Target, a bacterial DUF86 domain-containing protein: MTLPLEREAVLPRIDGIRKNIQRLQKLGELPLEDFQEGDSFDLAQHHLRLALEGVFHISSHVLSRLPGGRAVEYREIAQKLGDLGVVEKKFAEERLVPMAKLRNLLVHHYADIDPKRLYITVKEHLSDIETFLRHMKTLLEHPEKFDLEVK

Starting design, a 91-residue minibinder: SYKDMTEKELADEFLRVADEYDEAKKKDPKSEKTQNLKAKMNAIYDELIEVGGPDSKVVRALAWMLLSIQIGDDDDPDFAADVRRLVEAVQ

Backbone model:
């Protein structure tokens, strides 16, 4: 019997991710010209980085409760969620791995980011973060699928 | 010229250049060859955006990789393989 999943490690982070997504959705409704100007571009980077950090913080907690789940690097965290069936392997490889790479760039290369490319990301792919959140809610509702309990 | 190529042709060329970029990067990430391949890869991707537009399956598949493509993280050993996986999943 492994340690239980902790609601307090997961639910506040889900709420934080949703708030960041809401801010990003509003920023994505701006025309590109307005999005790339001033505070809007900086806020988009900020909220996206925080949303992605939330994804990997929840993922790290989940992996810490699963046999063979330990991972340090975000790319490995993404892959192991798929390998252990917490999310579909295709979703992990096609969505979470690129998110891990993007999070690293937002931290280490934020000054070099092309506003047009960030705008496309914000407009087109926030639903992938919602899909991750649905997997987390399913895990909390059905922890017995992984021989886990929730506290 | 990339402007005369179809979306499929641009995607195939993009994958070919991405492989060359990763190989060159492993030898010397700072070399002129590596930087020229990165610039070439980005020029092809910019044309993919223009030709494919917002509904392009390839452009949408690479959305989370857009900034990785732009910046070309020198320390990412899986870059070209991950890009290929994404593009091939929608072709």
């Amino acid at each position: 019997m492994t340690l239980p999943l902790e609601r307090e490690a997961v639910l506040p982070r889900i709420d934080g991710i949703r708030k960041n997504i809401q801010r990003l959705q509003k920023l994505g409704e701006l025309p590109l010209e307005d999005f790339q100007e001033g505070d809007s571009f900086d806020l988009a980077q900020h909220h996206l980085r925080l949303a992605l950090e939330g994804v990997f913080h929840i993922s790290s907690h989940v992996l810490s409760r699963l046999p063979g789940g330990r991972a340090v690097e975000y790319r490995e965290i993404a892959q192991k969620l798929g390998d252990l069936g917490v999310v579909e392997k295709k979703f992990a490889e096609e969505r979470l791995v690129p998110m891990a790479k993007l999070r690293n760039l937002l931290v280490h290369h934020y000054a070099d980011i092309d506003p047009k490319r960030l705008y496309i990301t914000v407009k087109e792919h926030l639903s992938d973060i919602e899909t991750f959140l649905r997997h987390m809610k399913t895990l909390l509702e059905h922890p017995e699928k992984f021989d886990l309990e929730v506290k | 010229s990339y402007k005369d190529m179809t979306e499929k042709e641009l995607a195939d060329e993009f994958l070919r250049v991405a492989d060359e970029y990763d190989e060159a990067k492993k030898k010397d990430p700072k070399s002129e060859k590596t930087q020229n391949l990165k610039a070439k890869m980005n020029a092809i991707y910019d044309e993919l955006i223009e030709v494919g537009g917002p509904d392009s399956k390839v452009v949408r598949a690479l959305a989370w990789m857009l900034l990785s493509i732009q910046i070309g993280d020198d320390d990412d050993p899986d870059f070209a393989a991950d890009v290929r996986r994404l593009v091939e999943a929608v072709q």

The site was largely helical, with target P98, M99, L102 and L105 forming a nonpolar surface near the charged K101, D114, K116, R117 and E124. Binder helix 4 lay across this surface, while helix 2 faced target K116, R117 and I120. All structures and changes in binding were computed from predicted interfaces, and none was measured. Each trial edited the best design so far, called the parent.

## Trial 1: E50Y and R60M

Binder E50 and R60 formed salt bridges with target K116 and E124, respectively. Replacing both was expected to reduce affinity sharply, and the parent was kept. The variant could not be placed reliably on the target, so its contacts were unknown. Losing both charge pairs may have been responsible.

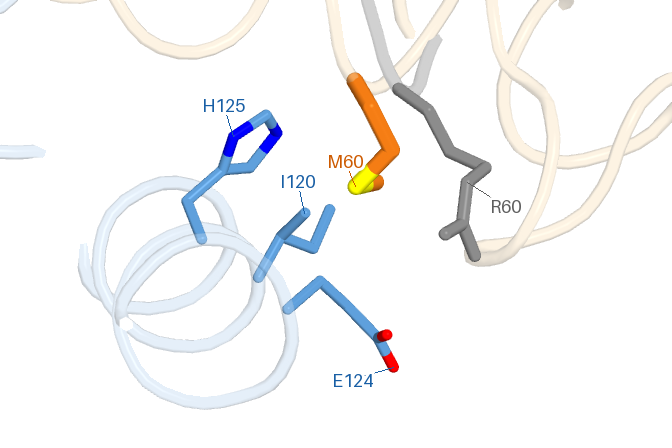
R60M near target I120, E124 and H125, with the old side chain gray, the new one orange and target residues blue. Here and below, any dashes link polar atoms that lie close in one sampled model; some don't hold up in repeat predictions, and the text doesn't count them.

## Trial 2: D82E and L86E

In binder helix 5, L86 rested against target E94, while D82 had no stable partner. The edits were expected to reduce affinity and were dropped. Binder E82 remained unengaged, and E86 brought a carboxylate close to target E94, suggesting that repulsion had replaced a useful contact.

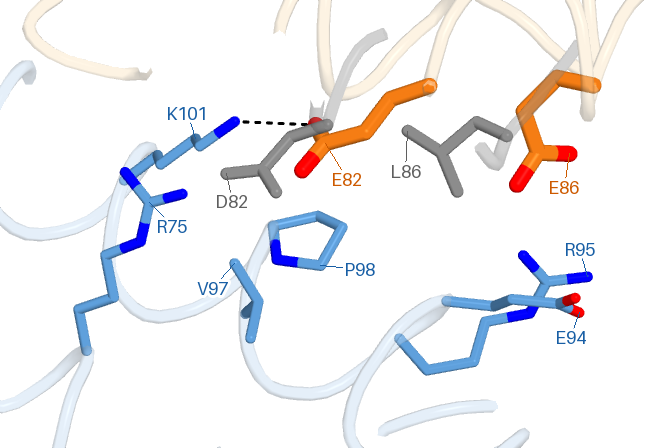
L86E and D82E with target R75, E94, R95, V97, P98 and K101.

## Trial 3: Y45I

Y45, in binder helix 2, lay against target R117. Isoleucine here was expected to enhance affinity, and the variant became the parent. I45 kept the contact with R117, and binder L67 gained one with target L118. The smaller side chain may have let helix 4 settle closer.

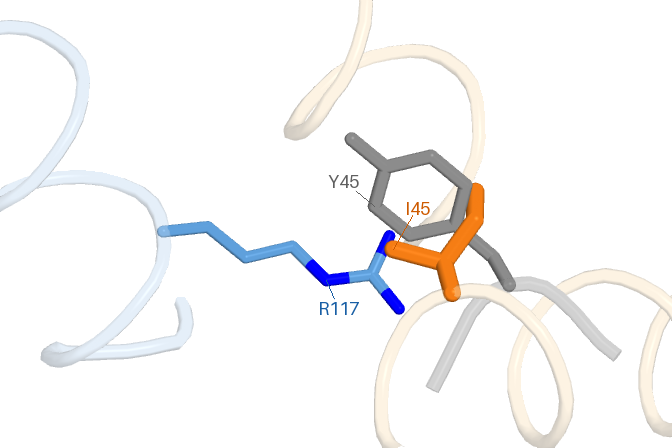
Y45I beside target R117.

## Trial 4: N42E and I71S

Binder N42, in helix 2, hydrogen-bonded to target R117, and I71, in helix 4, touched target L105, D112 and I113. A large reduction in affinity was expected, so neither edit was retained. Binder E42 formed a salt bridge with R117, but S71 made no lasting contact. Elsewhere, binder D82 paired with target K101, and binder D75 lost target R75. The new charge pairs plausibly failed to offset lost nonpolar packing at position 71, although the edits were not separated.

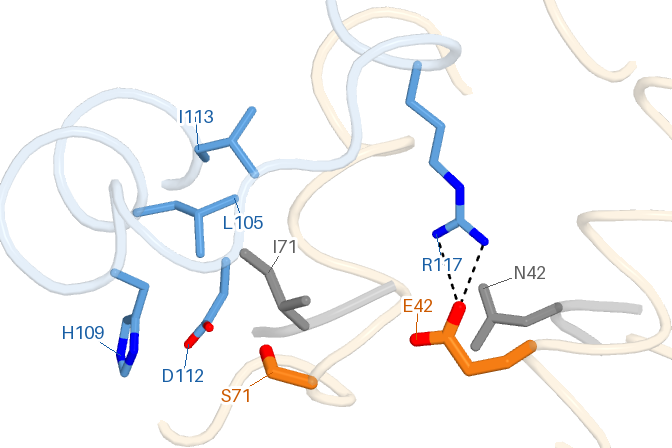
I71S and N42E with target L105, H109, D112, I113 and R117.

## Trial 5: D46N and S68V

Binder D46, in helix 2, paired with target R117 but sat near the acidic target D114. Binder S68, in helix 4, only grazed target L105. Together the edits were expected to enhance affinity greatly, and both were carried forward. N46 hydrogen-bonded to R117, and V68 met target K101, as did binder M65. Relief of repulsion and added nonpolar packing could each have contributed.

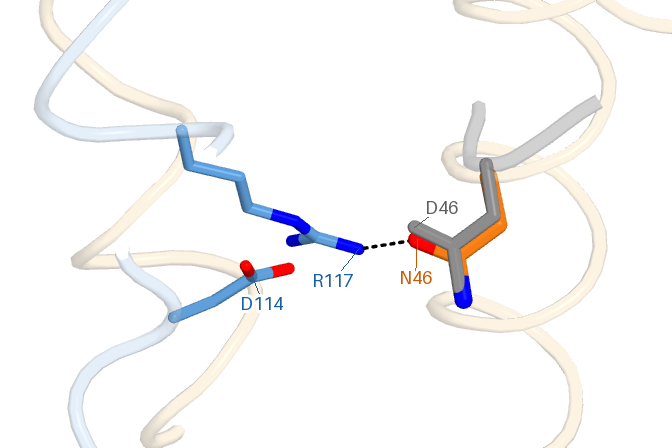
D46N with target D114 and R117.

## Trial 6: V51R and I71L

V51, in binder helix 2, had no persistent contact, and binder I71 now touched target L105 and Y110. This variant was expected to enhance affinity and replaced the parent. L71 reached target L105, A111 and I113, while R51 found no partner. Binder R60 regained its salt bridge with target E124 but lost target R95 and H125. A small shift in fit may explain the gain, which could not be assigned to either edit.

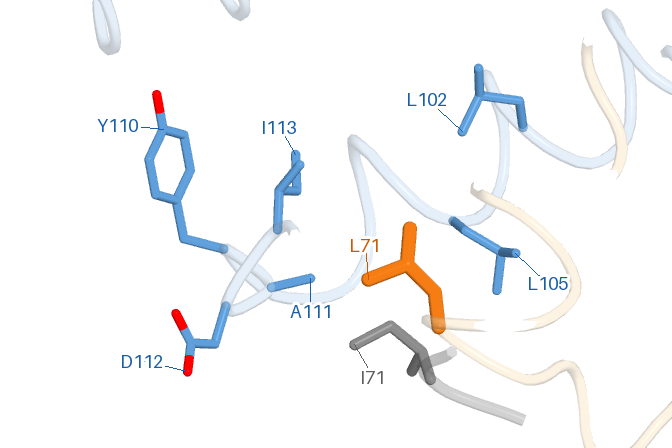
I71L among target L102, L105, Y110, A111, D112 and I113.

## Trial 7: D76N

The binder loop residue D76 formed salt bridges with target R75 and K101. Neutralizing it was expected to leave affinity about the same, and the parent stood. N76 only brushed K101, but binder D73 moved from target L105 to pair with that lysine, which may have compensated.

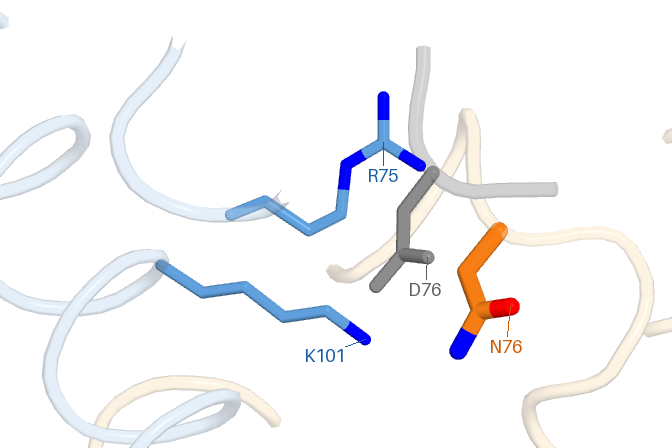
D76N with target R75 and K101.

## Trial 8: L71I

This edit restored isoleucine at binder position 71, where leucine contacted target L105, A111 and I113. Little change in affinity was expected, and leucine stayed. I71 still met L105 and I113, so the two isomers appeared to serve similarly. This cautioned against crediting trial 6 to leucine alone.

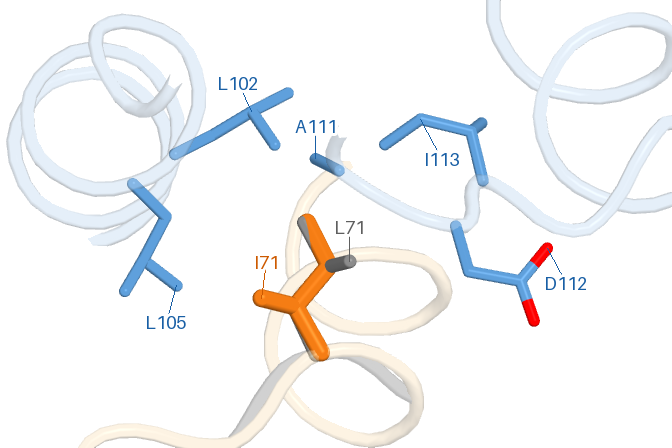
L71I among target L102, L105, A111, D112 and I113.

## Trial 9: M65I and V68M

In binder helix 4, M65 touched target P98, and V68 nestled among target K101, L102 and L105. The pair was expected to reduce affinity and was discarded. I65 contacted P98 and K101, whereas M68 kept only K101. Binder N42 and I49 also lost contacts with target R117. The longer methionine may have fitted poorly and shifted the binder, though M65I could have contributed.

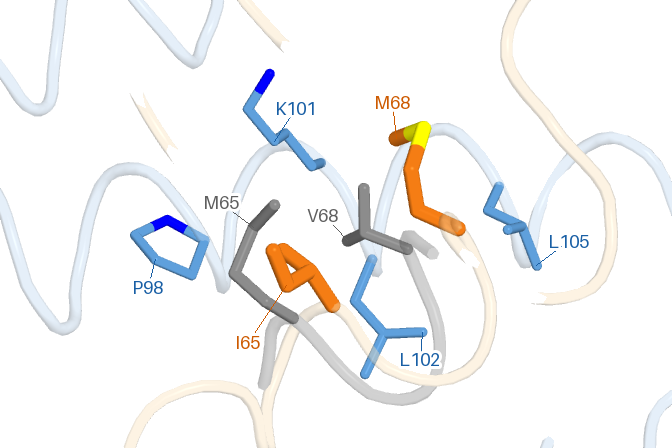
V68M and M65I with target P98, K101, L102 and L105.

## Trial 10: W64E and L71I

W64, in binder helix 4, filled a pocket lined by target L48, L52, P98, M99, L102, T121, H125 and I129, and hydrogen-bonded to target D128. Binder L71 touched target L105, A111 and I113. The edits were expected to reduce affinity severely, leaving the parent in place. E64 hydrogen-bonded to H125 but lost the nonpolar lining and put its charge near D128, while I71 met target L105 and H109. Because L71I alone had been neutral, the loss probably arose from W64E.

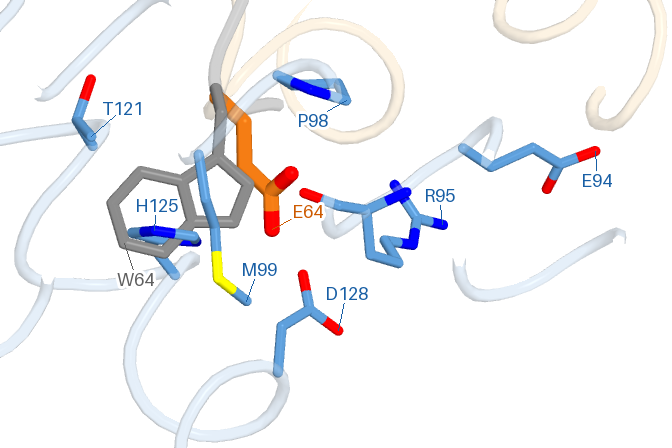
W64E with target P98, M99, T121, H125 and D128.

## Trial 11: R60A

R60, in binder helix 3, formed a salt bridge with target E124. With alanine, affinity was expected to be essentially unchanged, and the edit was not adopted. A60 made only glancing contact with target R95 and H125. The bridge thus seemed dispensable in this parent, suggesting that the loss in trial 1 owed more to E50Y or to the introduced methionine.

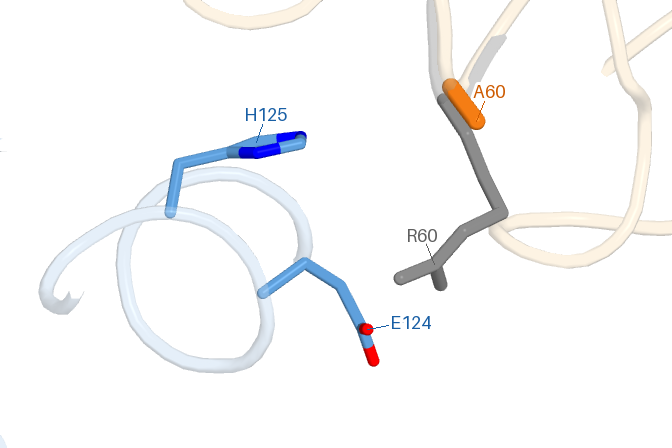
R60A near target E124 and H125.

## Trial 12: A63V and V68M

Binder A63, in the loop before helix 4, touched target H125, and binder V68 contacted target K101, L102 and L105. Enlarging both was expected to reduce affinity, so the parent was retained. M68 kept those partners, and V63 added target I120 and T121. However, binder N42 and I49 lost contacts with target R117, and binder P54 lost I120. The same losses had accompanied V68M in trial 9, hinting that its bulk displaced helix 2, but it was never tested alone.

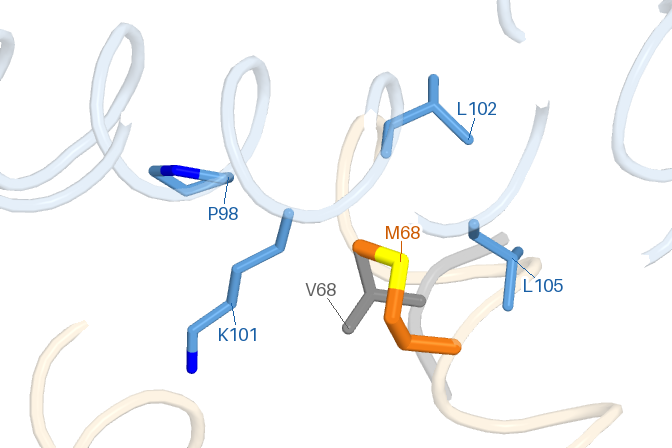
V68M with target P98, K101, L102 and L105.

## Trial 13: L67P and L71V

In binder helix 4, L67 lay against target L102, R117, L118 and T121, and L71 against target L105, A111 and I113. No appreciable change in affinity was expected, and the parent remained. P67 kept its predecessor's partners except T121, and V71 met target L105, H109, D112 and I113. Proline often disrupts helices, but enough nonpolar contact apparently survived, even though binder E50 lost its bridge to target K116.

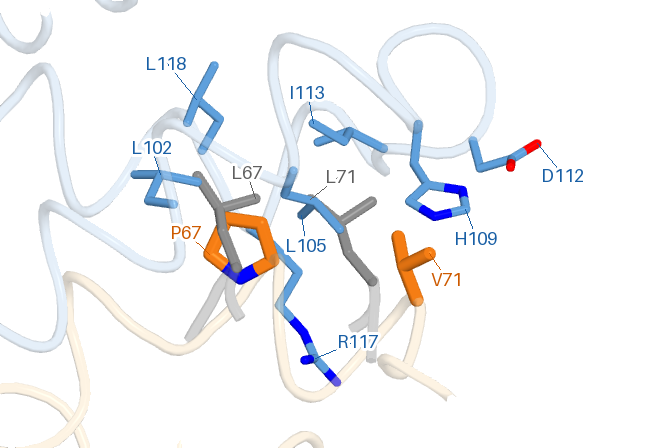
L67P and L71V with target L102, L105, I113, R117 and L118.

## Trial 14: M65L and L67W

Binder M65 contacted target P98, and binder L67 sat among target L102, R117, L118 and T121. These edits were expected to reduce affinity and were set aside. L65 still touched P98, while W67 reached target L105 and I113 as well and hydrogen-bonded to T121. Meanwhile, binder W64 lost target L48, and binder L66 lost target I120. The large ring may have gained its contacts at its neighbors' expense.

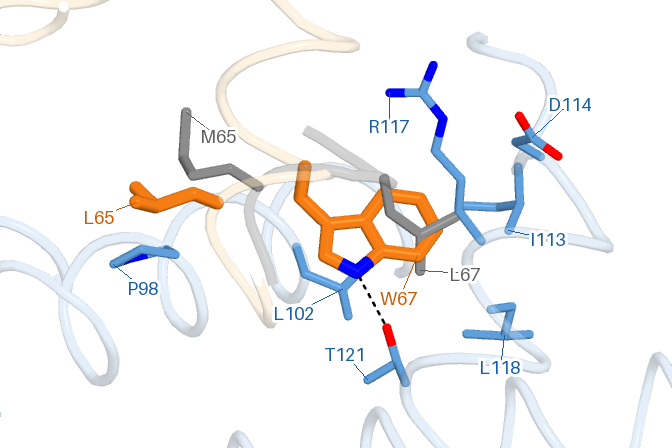
L67W and M65L with target P98, L102, I113, R117, L118 and T121.

## Trial 15: I45Q and E50H

In binder helix 2, I45 leaned on target R117, and E50 paired with target K116. Reduced affinity was expected, and neither edit was kept. Q45 still touched R117, but H50 had no stable partner, and binder N42 and L66 lost hydrogen bonds to R117. A looser hold on both basic residues was a likely cause.

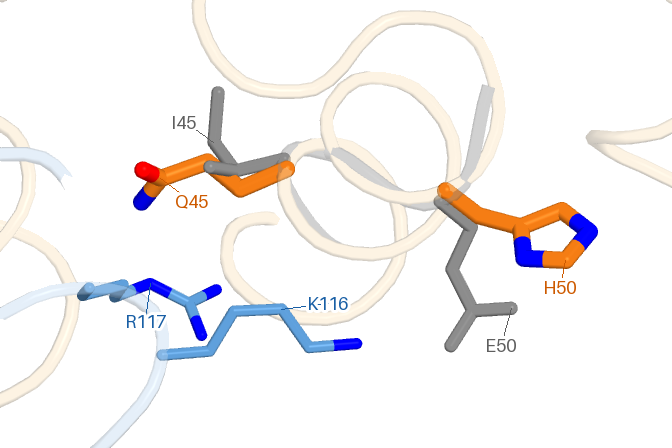
I45Q and E50H with target K116 and R117.

## The final design

The best design came from trial 6 and carried Y45I, D46N, V51R, S68V and I71L. Together these were expected to enhance affinity greatly over the start, and the interface was predicted with confidence.

Final sequence: SYKDMTEKELADEFLRVADEYDEAKKKDPKSEKTQNLKAKMNAIINELIERGGPDSKVVRALAWMLLVIQLGDDDDPDFAADVRRLVEAVQ

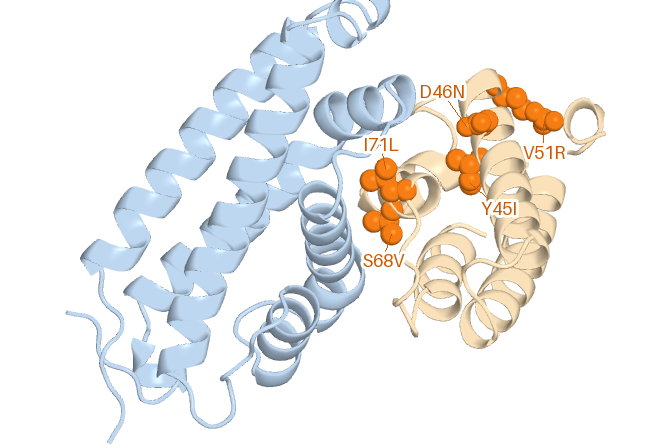
The final complex, with the target pale blue, the binder pale orange and side chains that differ from the start as orange spheres.

## What the predictions favored

The predictions favored a closely fitted nonpolar face on binder helix 4. This comprised tryptophan at 64 in the pocket around target M99 and L102, a moderately sized residue such as leucine at 67, compact valine at 68, and leucine or isoleucine at 71 against target L105 and I113. On binder helix 2, they favored isoleucine at 45 and neutral amides at 42 and 46 around target R117, with glutamate at 50 facing target K116. The salt bridges from binder R60 and D76 could each be spared.

Disfavored designs placed binder acids near target E94, D114 or D128, put serine at binder position 71, replaced binder E50, or enlarged binder positions 67 or 68. Most of this evidence came from paired edits, so the individual preferences remained inferences. Extra contacts from a larger side chain did not improve predicted affinity when neighboring contacts were lost.